# Mutating an antibody against a resolvase HTH domain-containing protein

The target is a resolvase HTH domain-containing protein from Alphaproteobacteria, and the binder is an antibody Fv. Every structure here is predicted, and every change in binding is computed from those structures rather than measured.

Target: MTQYDPAPAIALIASIQTQLDRLKALVQTSQATPDPKDARNKLPDGKLTPRGVEVCYRLFDAGKTRYAVSEAMGISYGAATYRYGAWEKEGGPDREKQPLA

Starting design: VH: DVQLQESGPSLVKPSQTLSLTCSVTGDSITGDEWSWIRKFPGNRLEYMGYVAYRGITYYNPSLKSRISITRDTSKNQYYLDLNSVTTEDTATYYCANTRKFYWGQGTLVTVSA VL: DIVLTQSPATLSVTPGNSVSLSCRASQSIDSNLHWYQQKSHESPRLLIKAASTLASGIPSRFSGSGSGTDFTLSINSVETEDFGMYFCQQADSMPLTFGGGTKLEIK

Numbering runs sequentially along each chain. Binder residues are labelled heavy or light, and unlabelled residues belong to the target.

At the start, CDR-L3 lies along a target loop. Light A91, light D92 and light M94 make backbone hydrogen bonds to T65 or G63, and light D92 forms a salt bridge with K64. On the target's helices, heavy E33 pairs with R66, light N32 meets Y67, heavy R99 rests on Y77, heavy Y53 on T81 and heavy I56 on Y84. Each round mutates the incumbent, the best design so far.

Round 1. Heavy R99K + light D92E changes the arginine against Y77 and lengthens the acid paired with K64. The result is a large predicted loss, with no dependable placement on the target. Both charges are conserved, so shape or reach may matter, though neither mutation is tested alone.

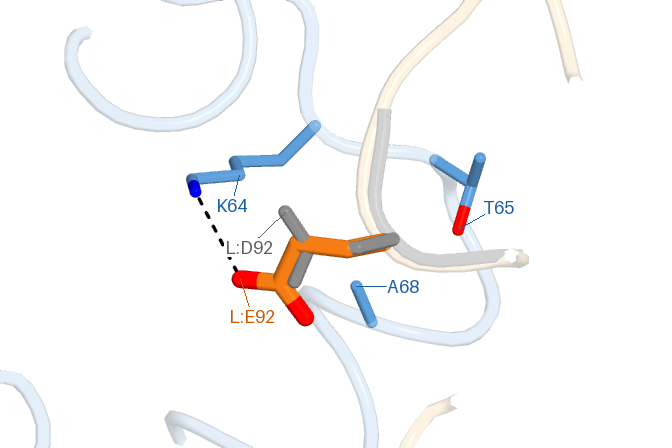
Light D92E beside K64, T65 and A68, with the old side chain gray, the new one orange and target residues blue. Dashes in these pictures mark polar contacts in a single prediction; only those that persist from model to model count as bonds in the text.

Round 2. Heavy A52V + light A91E + light D92T + light L96G alters both residues hydrogen-bonded to T65, plus two that graze R66 and T65. A large predicted loss follows, and the complex becomes uncertain. So much change in CDR-L3 may disturb its backbone pairing.

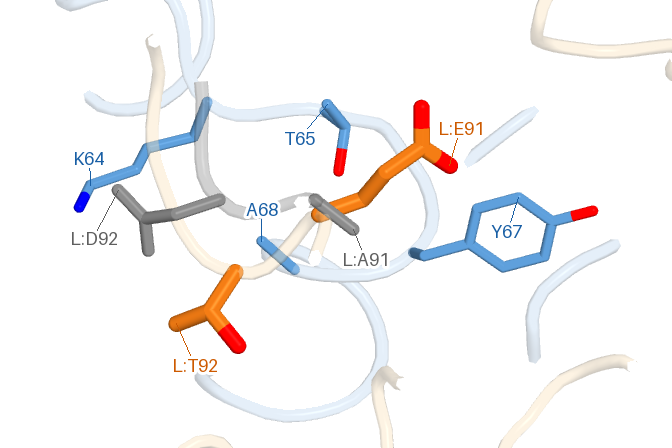
Light D92T + light A91E with K64, T65, Y67 and A68.

Round 3. Heavy D32G + heavy Y50W + heavy Y53F + heavy R99L replaces two residues at the edge of R66 and those resting on T81 and Y77. Predicted binding is about level, and the incumbent stays. The tryptophan lies against R66 and Y84, the phenylalanine keeps T81, the leucine reaches Y67 and Y77, and the glycine has no lasting contact. Small effects may cancel.

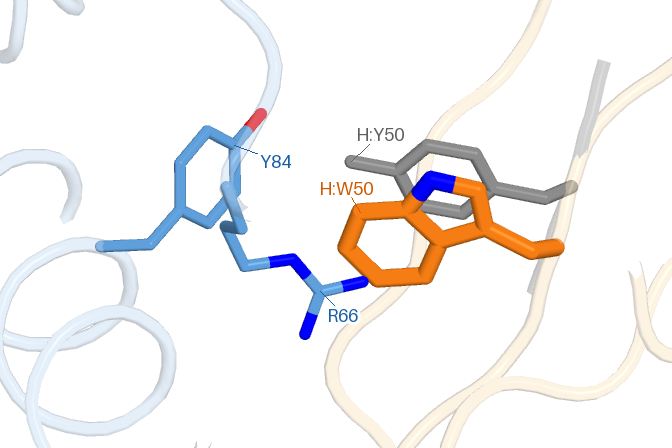
Heavy Y50W with R66 and Y84.

Round 4. Heavy Y50R + light N32G swaps a tyrosine brushing R66 and Y84 and removes a side chain touching Y67. The predicted loss is large, and no convincing complex emerges. Repulsion from R66 or lost contact with Y67 could be responsible.

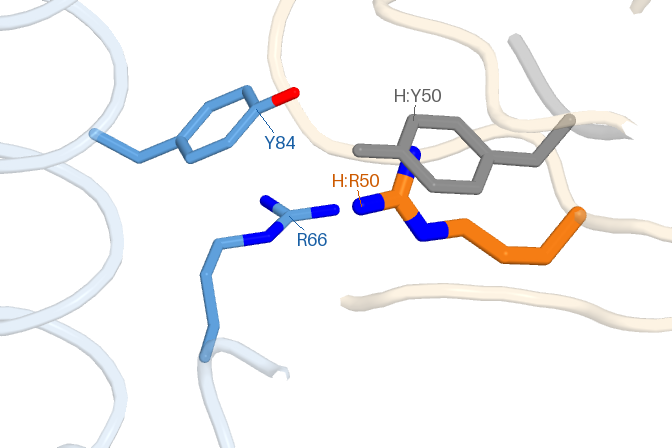
Heavy Y50R with R66 and Y84.

Round 5. Light S93K replaces a serine that only skims G63, K64 and T65. It brings a predicted gain and becomes the incumbent. The lysine hydrogen-bonds to the A62 backbone and lies along G63 and K64, so its length probably helps. Elsewhere, light D30 pairs with K64, light N32 reaches A68 and light H34 meets Y67, while heavy I56 leaves Y84 and light M94 loses its G63 bond.

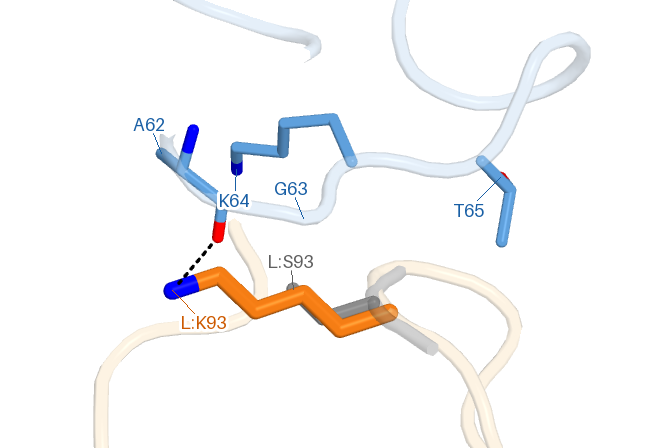
Light S93K with A62, G63, K64 and T65.

Round 6. Heavy E33Q neutralizes the glutamate that pairs with R66 and now hydrogen-bonds to Y77. This alone causes a large predicted loss, leaving the antibody's position unresolved. Glutamine is nearly the same size, which points to the negative charge facing R66 as the important feature.

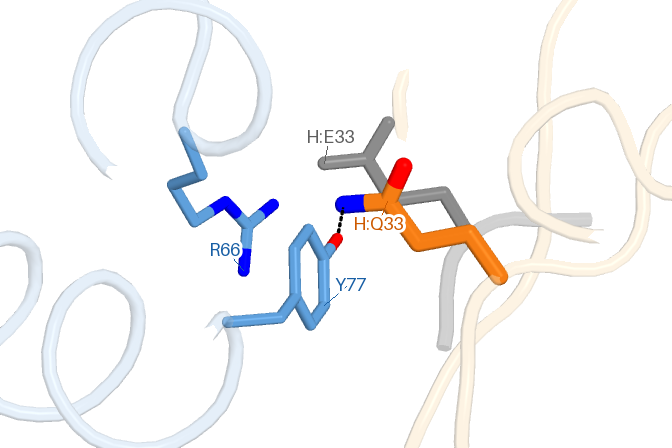
Heavy E33Q with R66 and Y77.

Round 7. Heavy Y50K replaces the tyrosine lightly touching R66. The outcome is a large predicted loss, without a reliable arrangement. A positive charge near R66 is probably unwelcome, and the ring may also support the binding site's shape.

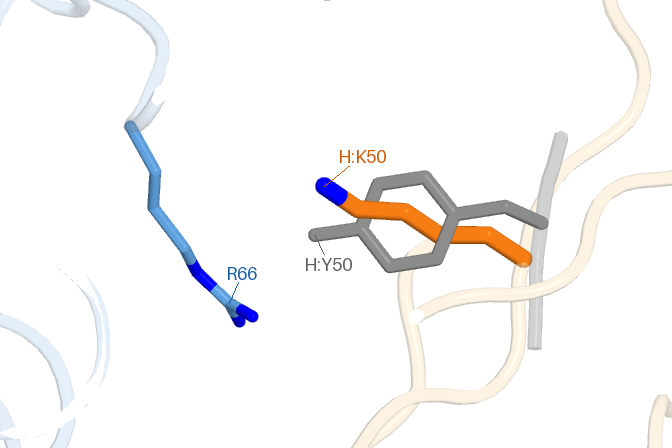
Heavy Y50K with R66.

Round 8. Heavy E33K + heavy Y53W + light D30E + light A50V changes, respectively, the partners of R66, T81 and K64 and a faint contact with Y67. It produces a large predicted loss and no trustworthy complex. Round 6 makes the charge reversal the leading suspect, though the others may contribute.

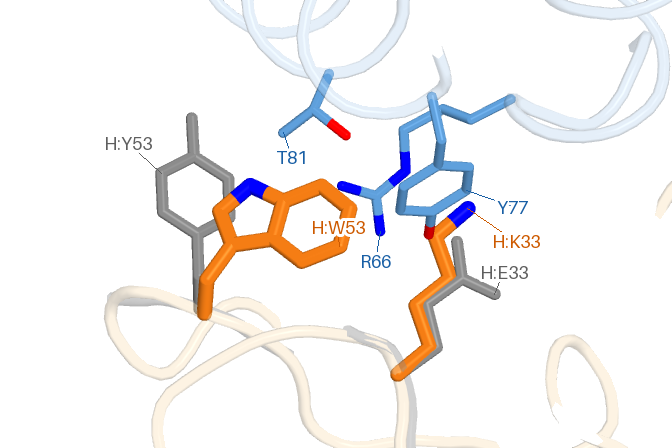
Heavy E33K + heavy Y53W, overlaid on the earlier design's pose, with R66, Y77 and T81.

Round 9. Heavy R99Y + light S31D + light N32D + light A91M alters residues touching Y77, Y67, A68 and T65, along with a serine that has no regular partner. The predicted loss is large. The interface is too uncertain for contacts to explain why.

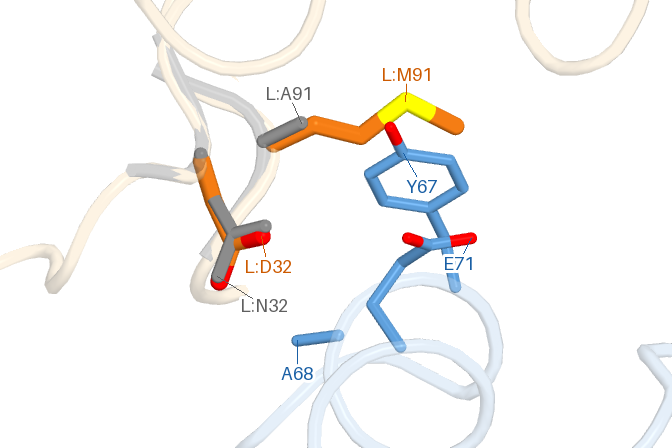
Light A91M + light N32D with Y67, A68 and E71.

Round 10. Heavy Y53T + light M94I changes the side chains against T81 and T65. Together they give a predicted loss. The threonine scarcely reaches T81, while the isoleucine restores the backbone bond to G63 but gives up T65. Light K93 also loses its A62 bond, so the forfeited contacts may outweigh the recovered one.

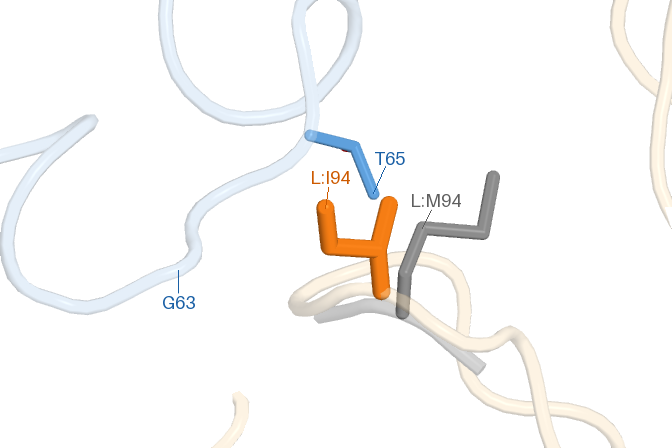
Light M94I with G63 and T65.

Round 11. Heavy Y50Q + light D30L + light D92Y + light K93D replaces the ring near R66, both acids paired with K64 and the lysine bonded to A62. A large predicted loss results, with no settled placement. Removing several loop contacts together may be too costly, as may losing the ring.

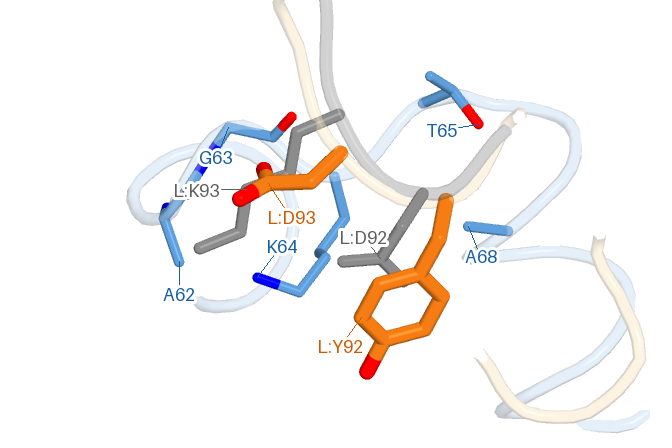
Light D92Y + light K93D with A62, G63, K64, T65 and A68.

Round 12. Heavy R99G + light L96D strips the side chain from beside Y77 and charges a position grazing T65. The pair incurs a large predicted loss and cannot be placed reliably. Glycine may loosen CDR-H3, and aspartate may suit the leucine's surroundings poorly.

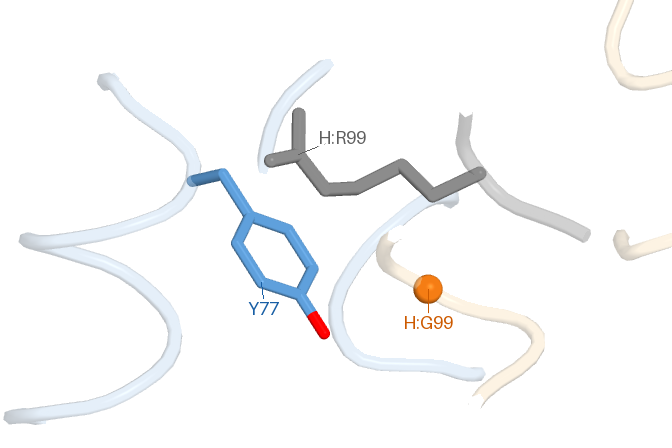
Heavy R99G with Y77.

Round 13. Heavy A52S + heavy R99Y + light D92Y + light M94I changes an alanine skimming R66 and the residues against Y77, K64 and T65. This is a predicted gain, and all four mutations carry forward. The antibody shifts. Heavy Y99 nestles against T65, R66, Y67 and Y77, hydrogen-bonding to the R66 backbone and, through its own backbone, to Y67. Heavy S52 hydrogen-bonds to E88. Light Y92 gives up the salt bridge but covers K64 and A68 and keeps the T65 bond, while light I94 pairs backbones with G63. Heavy D32 takes over the R66 salt bridge as heavy E33 turns to Y84. Three of these mutations appeared in losing combinations, so their value probably depends on their companions.

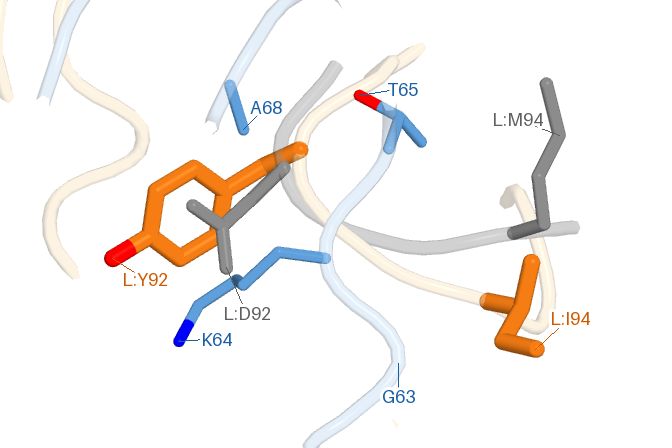
Light D92Y + light M94I with G63, K64, T65 and A68.

Round 14. Light S31T + light L96T changes a serine now hydrogen-bonded to E71 and the leucine brushing T65. The variant shows a predicted loss. Neither threonine holds a contact, and packing disappears between heavy Y53 and G85, heavy R54 and E88, and light I94 and G63. The missing E71 bonds are a plausible cause, though the leucine may also support the fit.

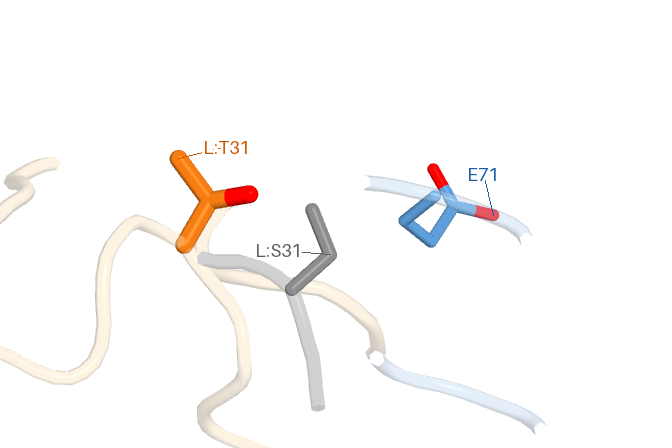
Light S31T with E71.

Round 15. Heavy Y53T + heavy I56R replaces a tyrosine that touches Y84 and bonds to the G85 backbone, and an isoleucine against E88. A predicted gain makes this the incumbent. The arginine forms a salt bridge with E88, hydrogen-bonds to Y84 and lies against W87, while the threonine merely grazes E88. A long cation suits this acidic, aromatic patch, and the smaller neighbor may give it room, but their effects are not separated.

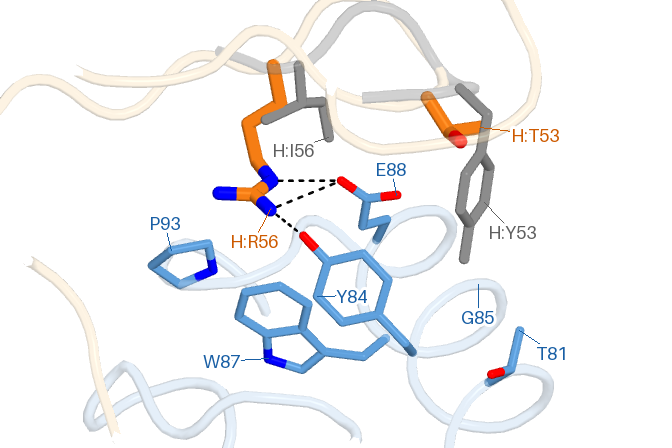
Heavy I56R + heavy Y53T with T81, Y84, G85, W87, E88 and P93.

Round 16. Light N32V + light Y92E changes the asparagine hydrogen-bonded to A68 and E71 and the ring covering K64 and A68. The result is a predicted loss. The glutamate restores a K64 salt bridge and keeps the T65 bond, but the valine makes only glancing contacts and light K93 leaves K64. The new charge pair apparently cannot repay the lost hydrogen bonds and packing.

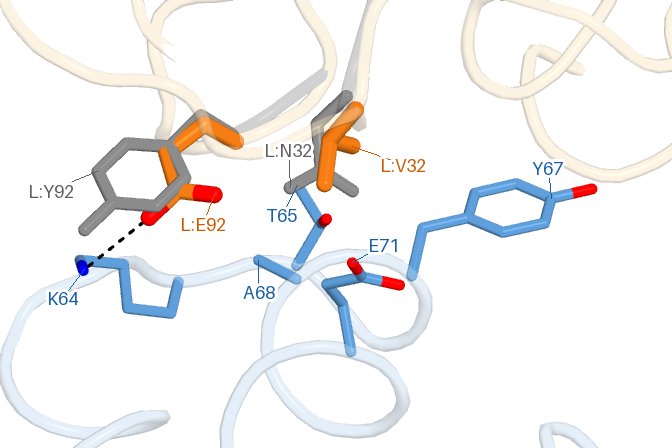
Light Y92E + light N32V with K64, T65, Y67, A68 and E71.

The best design is the incumbent from round 15, a large predicted gain over the start with a confidently modelled interface. It carries heavy A52S + heavy Y53T + heavy I56R + heavy R99Y + light D92Y + light S93K + light M94I.

Final design: VH: DVQLQESGPSLVKPSQTLSLTCSVTGDSITGDEWSWIRKFPGNRLEYMGYVSTRGRTYYNPSLKSRISITRDTSKNQYYLDLNSVTTEDTATYYCANTYKFYWGQGTLVTVSA VL: DIVLTQSPATLSVTPGNSVSLSCRASQSIDSNLHWYQQKSHESPRLLIKAASTLASGIPSRFSGSGSGTDFTLSINSVETEDFGMYFCQQAYKIPLTFGGGTKLEIK

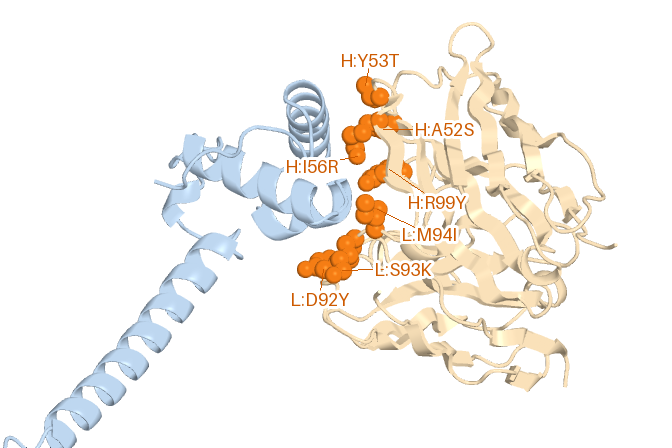
The final complex, with the target pale blue, the binder pale orange and side chains that differ from the start as orange spheres.

Against this target, the predictions favor a CDR-L3 backbone paired with G63 and T65, with tyrosine at light 92 and lysine at light 93 lying along K64. They favor small hydrogen-bonding side chains at light 31 and light 32 for E71, and an acid facing R66, supplied by heavy 33 or heavy 32 depending on how the antibody sits. In the best combination, tyrosine at heavy 99 spans T65, R66, Y67 and Y77, with heavy F101 also against Y67, while serine at heavy 52 and arginine at heavy 56 engage E88.

The predictions disfavor neutralizing the acid paired with R66 and putting a positive charge in place of the ring at heavy 50. Every combination that replaces light N32, light A91 or light L96 also gives a predicted loss, although none of those positions is tested alone.